# Fitting an antibody to an L,D-TPase surface

The surface this antibody Fv covers is rich in arginines, with a helix that also presents hydrophobic side chains and an aspartate. It belongs to an L,D-TPase catalytic domain-containing protein from Nocardioidaceae. Every structure and binding outcome here comes from computation rather than experiment.

Target: MSGTTSLPPDSGEGRRIVFSEGQQRVWLVDDAGKVVRTYLVSGSLTDNLFEGTYEVFSRSRHAIGIDDSGTMEYFVRFTHGTGGAAIGFHTIPVDDGKPVQTRAELGTPQSHGCIRQARRDAIALWDFAPVGTTVVVTA

Starting antibody: VH: EVQLVESGGGLVQPGGSLRLSCAASGFTFSFYEMHWVRQAPGKGLEWVAYIDPSSGDTSYADSVKGRFTISADTSKNTAYLQMNSLRAEDTAVYYCAREGDYPTLAFAYWGQGTLVTVSS VL: DIQMTQSPSSLSASVGDRVTITCRASQSILSMLAWYQQKPGKAPKLLIYSASTLQSGVPSRFSGSRSGTDFTLTISSLQPEDFATYYCQQSFNFPITFGQGTKVEIK

Predicted complex (target, then binder):
């Protein structure tokens, strides 16, 4: 294992999810400030998710992607994109029984808004993040 | 219904090789991680390896790294465990297992196991 | 690696007794903990997943709870068919790890 997985500075305080657009990485931080899980993800190819502090407002165990882009699980929503579509965390979508990207590609932008996760990580985030959980997006 | 059927176990000398198979039916194979878990006689459960059939991602217990290889053939709905350089401590019943549907990472489905005996 | 420390290693109890088995994780695993029952010569059977959720078909006398990194399996009124070995398992990170097991014997 090489490189750092340290929590970005100025990423907020208290119990929260931290997503770094530059690192394509999530940290789950408990109310004592301890990182309980960190992992690579794939966020948007475009600059359509702004830095800031958000709050989880809805969750769905199953979802269908817009434009028939496949199905995903464990969708945790915290904001909306420019077209009004929800943005959040979910599993790597599956289209016709095939994932739309490989797990090896996590760590690079791949989506058009949402943050794609390996299934085990998506379930961990779901367990961590009921409605009302703080989400901090950083560079 | 979900079914997992292991095969390929047997008696083998130390240093030998075996390939175990786990034939799966009753679900979309590529949607689920497949795992091997073993249990030596009179001992507890030990996780061995996993594969995500859709991505090919794998992980191994330290005790088997470099000697065992897990693979999957999605056209046959079958996972395999290639075991090389076998040692006496590899003697165990080998189970294949699949996680439950949702929302669980626990092993809800198990085969009945196949015995591997490594002995001179 | 995440160590799962299970206790006790064995116990003897009478039918009708309340039985408690504990499992401690060496680090936070959120609620990503399962409990299994295994009878001699059989594959393990899932009892509890996500620390406290009862698997379909499992009797309600089984329950699970979590306090931080401490997890508990409780059998509220032990039955003769509950003679078995019980294992906890974390699914939080690879490698997947099990507790050492608790053998429950009927007096």
């Amino acid at each position: 294992m090489s490189g750092t997985t340290s929590l970005p500075p100025d990423s907020g305080e208290g119990r929260r999810i931290v997503f770094s657009e530059g690192q394509q990485r999530v940290w789950l931080v408990d109310d004592a400030g301890k990182v309980v899980r960190t992992y690579l993800v794939s966020g948007s190819l475009t600059d359509n998710l702004f830095e800031g502090t958000y709050e989880v407002f809805s969750r769905s165990r199953h979802a269908i992607g817009i434009d028939d882009s496949g199905t995903m699980e464990y969708f945790v929503r915290f904001t909306h994109g420019t077209g009004g579509a929800a943005i959040g965390f979910h599993t790597i979508p599956v289209d016709d029984g095939k994932p739309v990207q490989t797990r090896a590609e996590l760590g690079t932008p791949q989506s058009h808004g949402c943050i794609r996760q390996a299934r085990r990580d998506a379930i961990a985030l779901w367990d961590f993040a009921p409605v009302g959980t703080t989400v901090v997006v950083t560079a | 219904e979900v079914q997992l059927v292991e095969s390929g176990g047997g008696l083998v000398q130390p240093g030998g090789s075996l390939r175990l198979s786990c034939a799966a039916s009753g679900f979309t194979f590529s949607f689920y991680e497949m795992h091997w878990v073993r249990q030596a006689p009179g001992k507890g459960l030990e996780w061995v390896a996993y594969i995500d059939p859709s991505s090919g991602d794998t992980s191994y217990a330290d005790s088997v790294k470099g000697r065992f290889t897990i693979s999957a053939d999605t056209s046959k709905n079958t996972a395999y465990l290639q075991m090389n350089s076998l040692r006496a401590e590899d003697t165990a019943v080998y189970y294949c297992a699949r996680e439950g549907d949702y929302p669980t990472l626990a092993f809800a489905y198990w085969g009945q196991g196949t015995l591997v005996t490594v002995s001179s | 690696d995440i160590q799962m420390t299970q206790s006790p290693s064995s116990l003897s109890a009478s039918v009708g007794d309340r039985v408690t088995i504990t499992c401690r994780a060496s680090q936070s695993i959120l609620s990503m903990l399962a409990w299994y029952q295994q009878k001699p010569g059989k594959a393990p059977k899932l009892l509890i997943y996500s620390a406290s959720t009862l698997q379909s078909g499992v009797p309600s006398r089984f329950s699970g709870s979590r306090s931080g990194t401490d997890f508990t399996l409780t059998i509220s009124s032990l039955q003769p068919e509950d003679f078995a070995t019980y294992y906890c398992q974390q699914s939080f990170n690879f490698p997947i790890t099990f507790g050492q097991g608790t053998k429950v014997e009927i007096k």

H: and L: mark the antibody's heavy and light chains, each numbered sequentially; unprefixed residues belong to the target. Each candidate alters the parent sequence, the best design so far.

## The loops around Arg120 and Arg37

Q: Would H:Tyr32→Asp strengthen the antibody's grip?

A: Yes, predicted binding improves, and this becomes the parent sequence. Neither side chain holds a steady target contact from this CDR-H1 position, but H:Glu99 gains a salt bridge to Arg120, suggesting an indirect benefit.

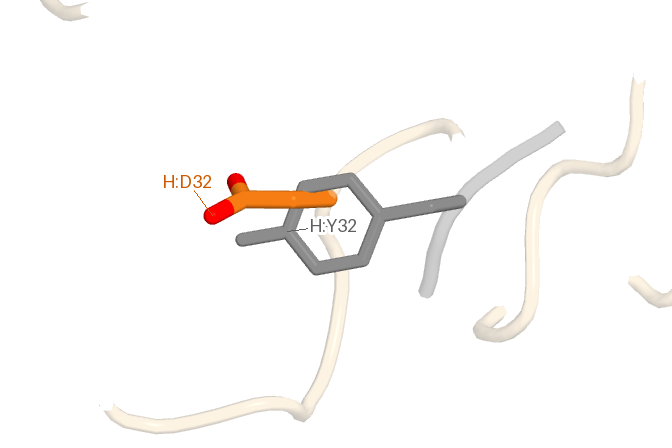
H:Tyr32→Asp has no target residue near enough to draw; close-ups show old side chains gray, new ones orange and target residues blue. Dashes in these pictures mark polar contacts in a single prediction; the description keeps to bonds found in a majority of the models.

Q: H:Leu105→Ile with L:Phe92→Trp: keep or toss?

A: Toss; predicted binding is far worse. In the parent, H:Leu105 rests against Arg120 and Ile123, while L:Phe92 lies on Arg37 and makes a backbone hydrogen bond to it. The candidate cannot be placed reliably, so whether altered branching or the larger ring is at fault remains open.

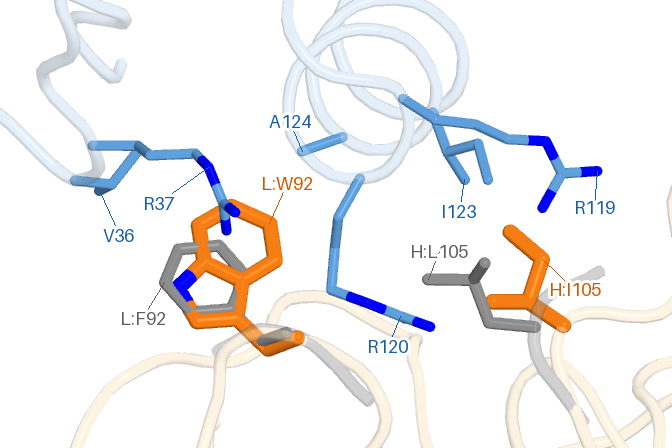
L:Phe92→Trp and H:Leu105→Ile, with Arg37, Arg120 and Ile123.

## The heavy chain near Arg61 and Arg103

Q: Do H:Asp52→Gln and H:Thr104→Glu do anything to binding?

A: Yes, they strengthen it in the model, and both carry forward. H:Gln52, like the aspartate, only grazes Arg119. Where H:Thr104 in CDR-H3 brushes Tyr74, glutamate lies against Arg61 and Tyr74, forming a salt bridge and a hydrogen bond respectively. Its reach and charge may help, though neither change is tested alone.

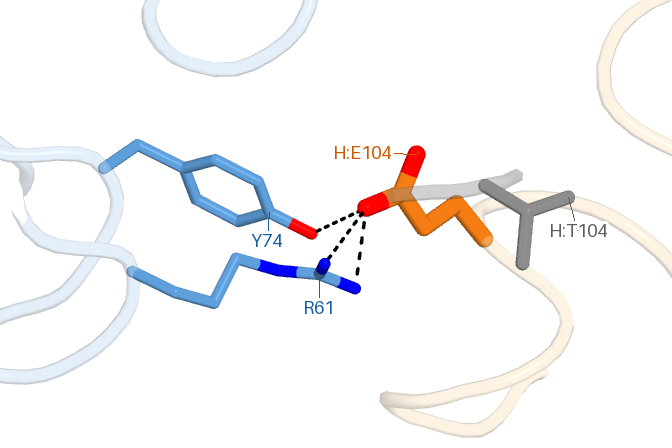
H:Thr104→Glu beside Arg61 and Tyr74.

Q: Is a candidate with H:Asp57→Val and H:Glu104→Thr stronger or weaker than the parent sequence?

A: Far weaker, by prediction, with no dependable bound arrangement. The changes remove the acids pairing with Arg103 and Arg61. Earlier designs tolerate H:Thr104, which casts suspicion on the valine in CDR-H2 without isolating it.

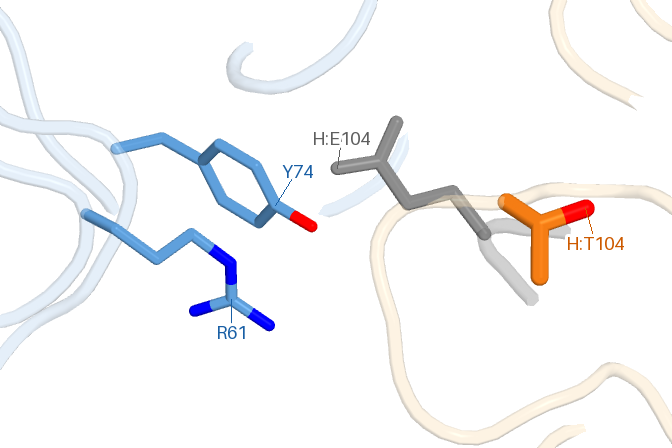
H:Glu104→Thr beside Arg61 and Tyr74.

## Facing Arg103, Arg119 and Arg120

Q: Would H:Thr58→Asp with L:Phe94→Glu tighten the grip?

A: Yes, modelled binding strengthens, and both join the parent sequence. H:Asp58 stays at the fringe of Arg103. In CDR-L3, L:Glu94 preserves the ring's packing against Arg120 and adds a salt bridge, a plausible contribution. Elsewhere, H:Phe31 settles onto Thr71 and Glu73, while H:Glu99 gives up its bridge to Arg120.

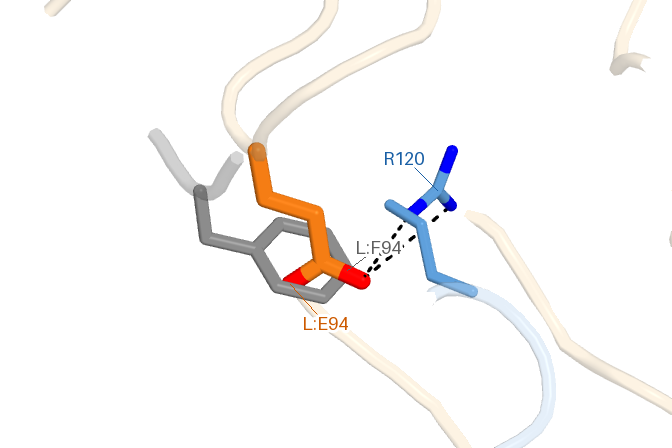
L:Phe94→Glu next to Arg120.

Q: H:Glu99→Leu: keep or toss?

A: Toss; computed binding worsens. This CDR-H3 glutamate forms a salt bridge with Arg119, whereas leucine merely skims Arg120. H:Phe31 and L:Glu94 also lose packing, so the charge pair may help seat other loops.

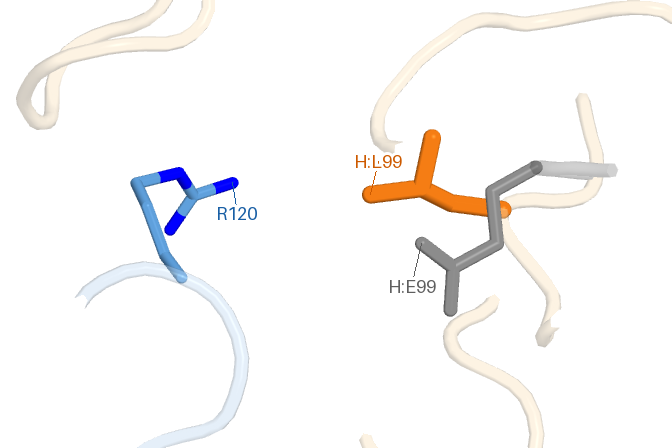
H:Glu99→Leu near Arg120, with the old binder overlaid on the new pose.

Q: Do H:Asp57→Ser and L:Ser91→Ala affect binding at all?

A: Yes, they are predicted to weaken it. H:Asp57 lies against Arg103, which the shorter serine hardly reaches. The backbone hydrogen bond between L:Ser91 and Arg120 disappears, as does the packing of L:Glu94 there. Either change could be responsible.

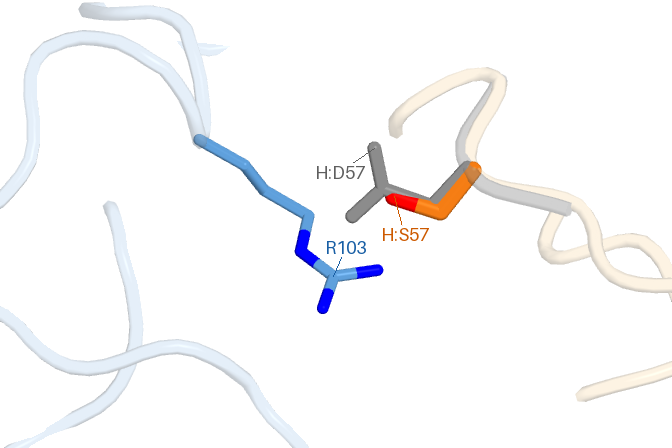
H:Asp57→Ser next to Arg103.

## Aromatic residues near Arg37, Arg61 and Glu73

Q: Do H:Tyr102→Trp and L:Phe92→Asn make a stronger or weaker binder?

A: Much weaker in the prediction, which finds no convincing complex. H:Tyr102 has only a glancing contact with Arg61, whereas L:Phe92 packs and hydrogen-bonds with Arg37. Flat rings suit arginine's flat guanidinium group, so losing this one may matter, but the tryptophan could contribute too.

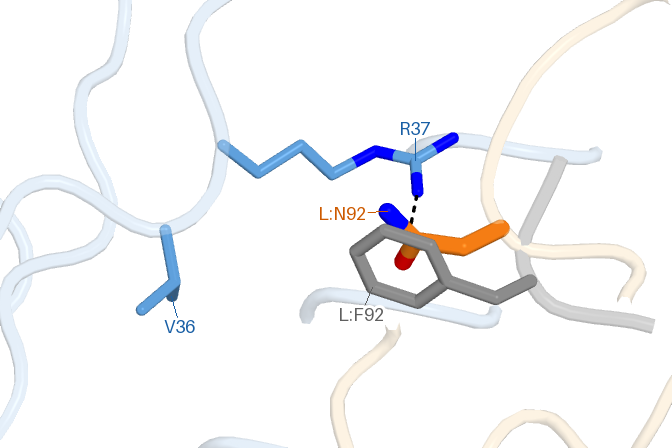
L:Phe92→Asn beside Val36 and Arg37.

Q: Would H:Phe31→Val with L:Phe92→His improve the hold?

A: No, the expected grip is far weaker, and the binder's placement becomes uncertain. In the parent, H:Phe31 covers Thr71, Met72 and Glu73, and L:Phe92 covers Arg37. Smaller valine and more polar histidine may fill these roles poorly; their effects cannot be separated.

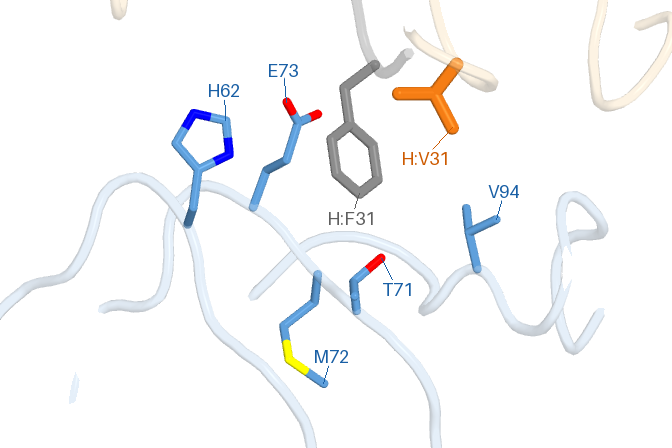
H:Phe31→Val with Thr71, Met72, Glu73 and Val94.

## Around Tyr74, Trp126 and Asp127

Q: H:Tyr102→Phe with H:Glu104→Ala: keep or toss?

A: Keep; predicted binding improves, giving a new parent sequence. H:Phe102 remains peripheral, brushing Arg61 and now Tyr74. By this stage H:Glu104, earlier paired with Arg61, sits near the like-charged Asp127; alanine just grazes Tyr74. Relief of repulsion is plausible, though the paired changes leave it unproven. H:Tyr50 also gains packing on Arg120, while L:Ser91 loses its hydrogen bond there.

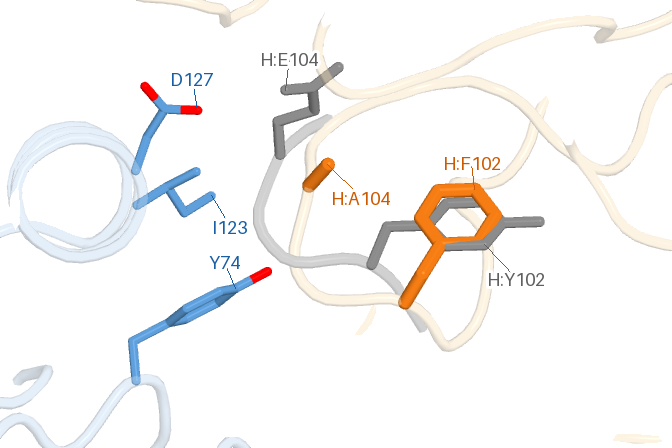
H:Glu104→Ala and H:Tyr102→Phe, with Tyr74, Ile123 and Asp127.

Q: Does L:Ser31→Asn do anything to binding?

A: Not really; it is about neutral in the model, and the parent stays. Both CDR-L1 residues hydrogen-bond with Asp127, including through the backbone. Asparagine's extra packing brings no evident advantage.

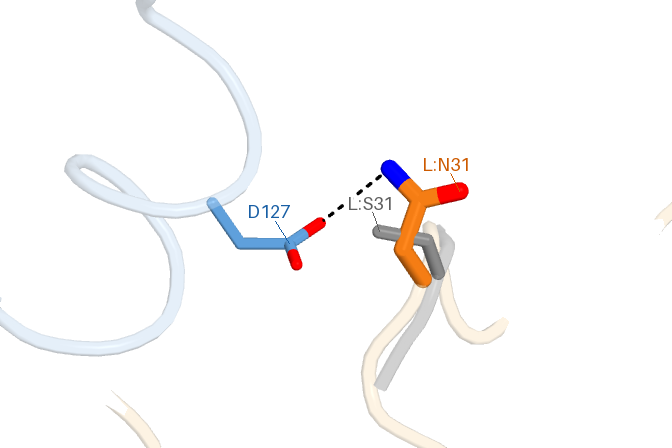
L:Ser31→Asn next to Asp127.

Q: Is a candidate with H:His35→Phe and H:Pro103→Leu stronger or weaker?

A: Far weaker, as computed. The faint contact of H:His35 with Arg120 vanishes. H:Pro103 rests on Trp126, whereas leucine only skims Arg61 and Tyr74. H:Glu33 and H:Tyr50 lose packing on Arg119 and Arg120 respectively, suggesting that the pair shifts the interface.

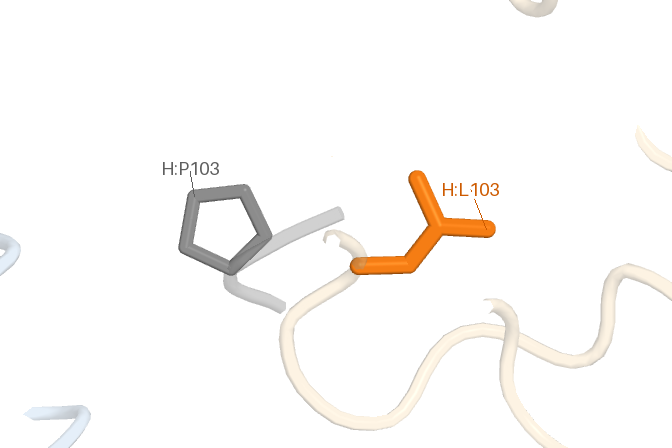
H:Pro103→Leu, with the old binder overlaid on the new pose and no target residue near enough to draw.

Q: Would H:Pro103→Trp alone strengthen the grip?

A: No, predicted binding falls sharply. Tryptophan lies against Glu73 and Tyr74 instead of Trp126, and H:Glu33 loses its Arg119 packing and Arg120 salt bridge. Proline's compact, rigid ring may hold CDR-H3 in a shape that neither leucine nor tryptophan supports.

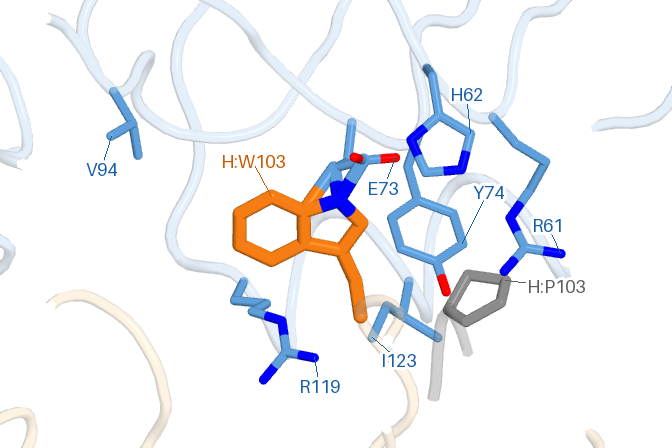
H:Pro103→Trp near Arg61, Glu73 and Tyr74, with the old binder overlaid on the new pose.

## Across the heavy-chain footprint

Q: H:Phe31→His with H:Phe102→Trp: keep or toss?

A: Toss; modelled binding worsens. H:Phe31 spans Thr71, Glu73 and Val94, but histidine retains only Glu73. Tryptophan gains packing on Arg61 and Trp126, while H:Tyr50 loses its Arg120 packing and L:Ser31 a hydrogen bond to Asp127. Together, the losses apparently outweigh the gains.

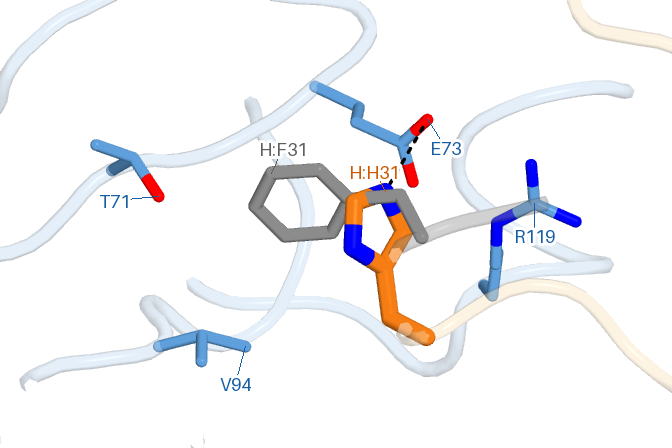
H:Phe31→His with Thr71, Glu73, Val94 and Arg119.

Q: Does H:Asp57→Glu make any difference?

A: Not really; expected binding is about the same, so aspartate stays. Both acids lie against Arg103 and form a salt bridge with it, suggesting that charge matters more here than exact length.

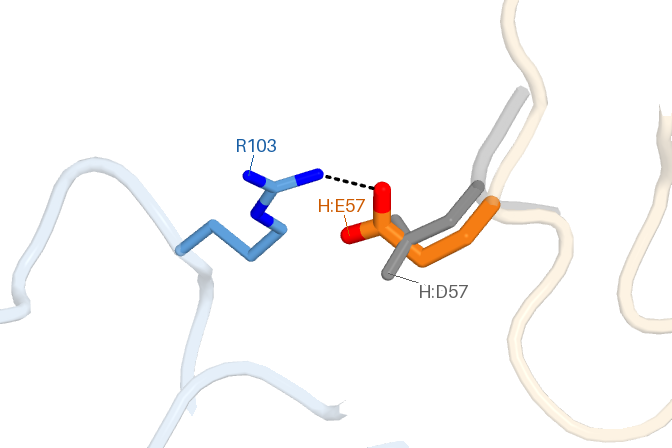
H:Asp57→Glu next to Arg103.

Q: Do H:Glu99→Ile and L:Ser31→Asn give a stronger or weaker binder than the parent sequence?

A: Far weaker, by prediction. Isoleucine forfeits the Arg119 salt bridge and only brushes Arg61 and Tyr74, while L:Asn31 scarcely reaches Asp127. Since the asparagine alone is about neutral, isoleucine is the likely cause, consistent with the earlier leucine result.

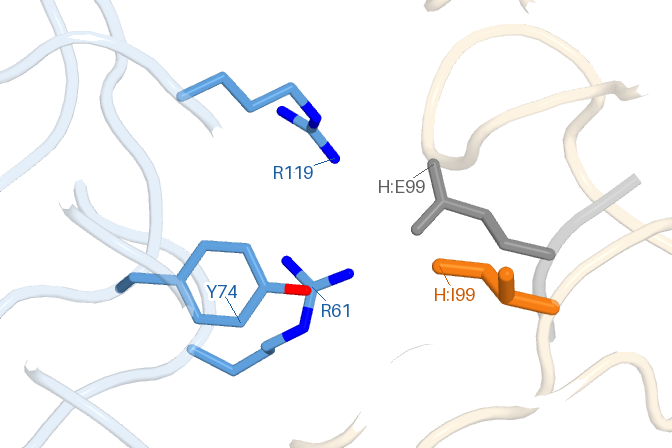
H:Glu99→Ile with Arg61, Tyr74 and Arg119.

## The whole interface

The best design carries H:Tyr32→Asp, H:Asp52→Gln, H:Thr58→Asp, H:Tyr102→Phe, H:Thr104→Ala and L:Phe94→Glu. It is predicted to bind far better than the start, with a confidently modelled interface.

Final antibody: VH: EVQLVESGGGLVQPGGSLRLSCAASGFTFSFDEMHWVRQAPGKGLEWVAYIQPSSGDDSYADSVKGRFTISADTSKNTAYLQMNSLRAEDTAVYYCAREGDFPALAFAYWGQGTLVTVSS VL: DIQMTQSPSSLSASVGDRVTITCRASQSILSMLAWYQQKPGKAPKLLIYSASTLQSGVPSRFSGSRSGTDFTLTISSLQPEDFATYYCQQSFNEPITFGQGTKVEIK

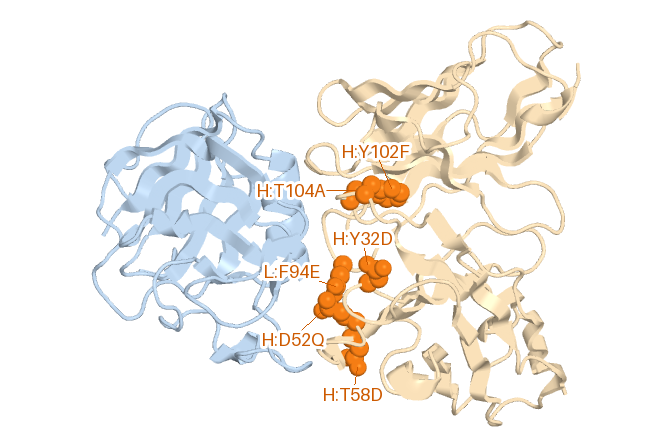
The final complex shows the target pale blue, the binder pale orange and side chains differing from the start as orange spheres.

The predictions favor acids facing the target's arginines: H:Glu99 at Arg119, L:Glu94 at Arg120, H:Glu33 at both, and H:Asp57 or H:Glu57 at Arg103. Around these, they favor H:Pro103 against Trp126 and a small hydrogen-bonding residue, L:Ser31 or L:Asn31, at Asp127. On evidence from paired changes only, they also favor retaining L:Phe92 on Arg37, H:Leu105 on Arg120, and H:Phe31 over Thr71, Glu73 and Val94.

They argue against hydrophobic replacements for H:Glu99, bulky replacements for H:Pro103 and, more tentatively, tryptophan in place of H:Phe102 or an acid that ends up beside Asp127.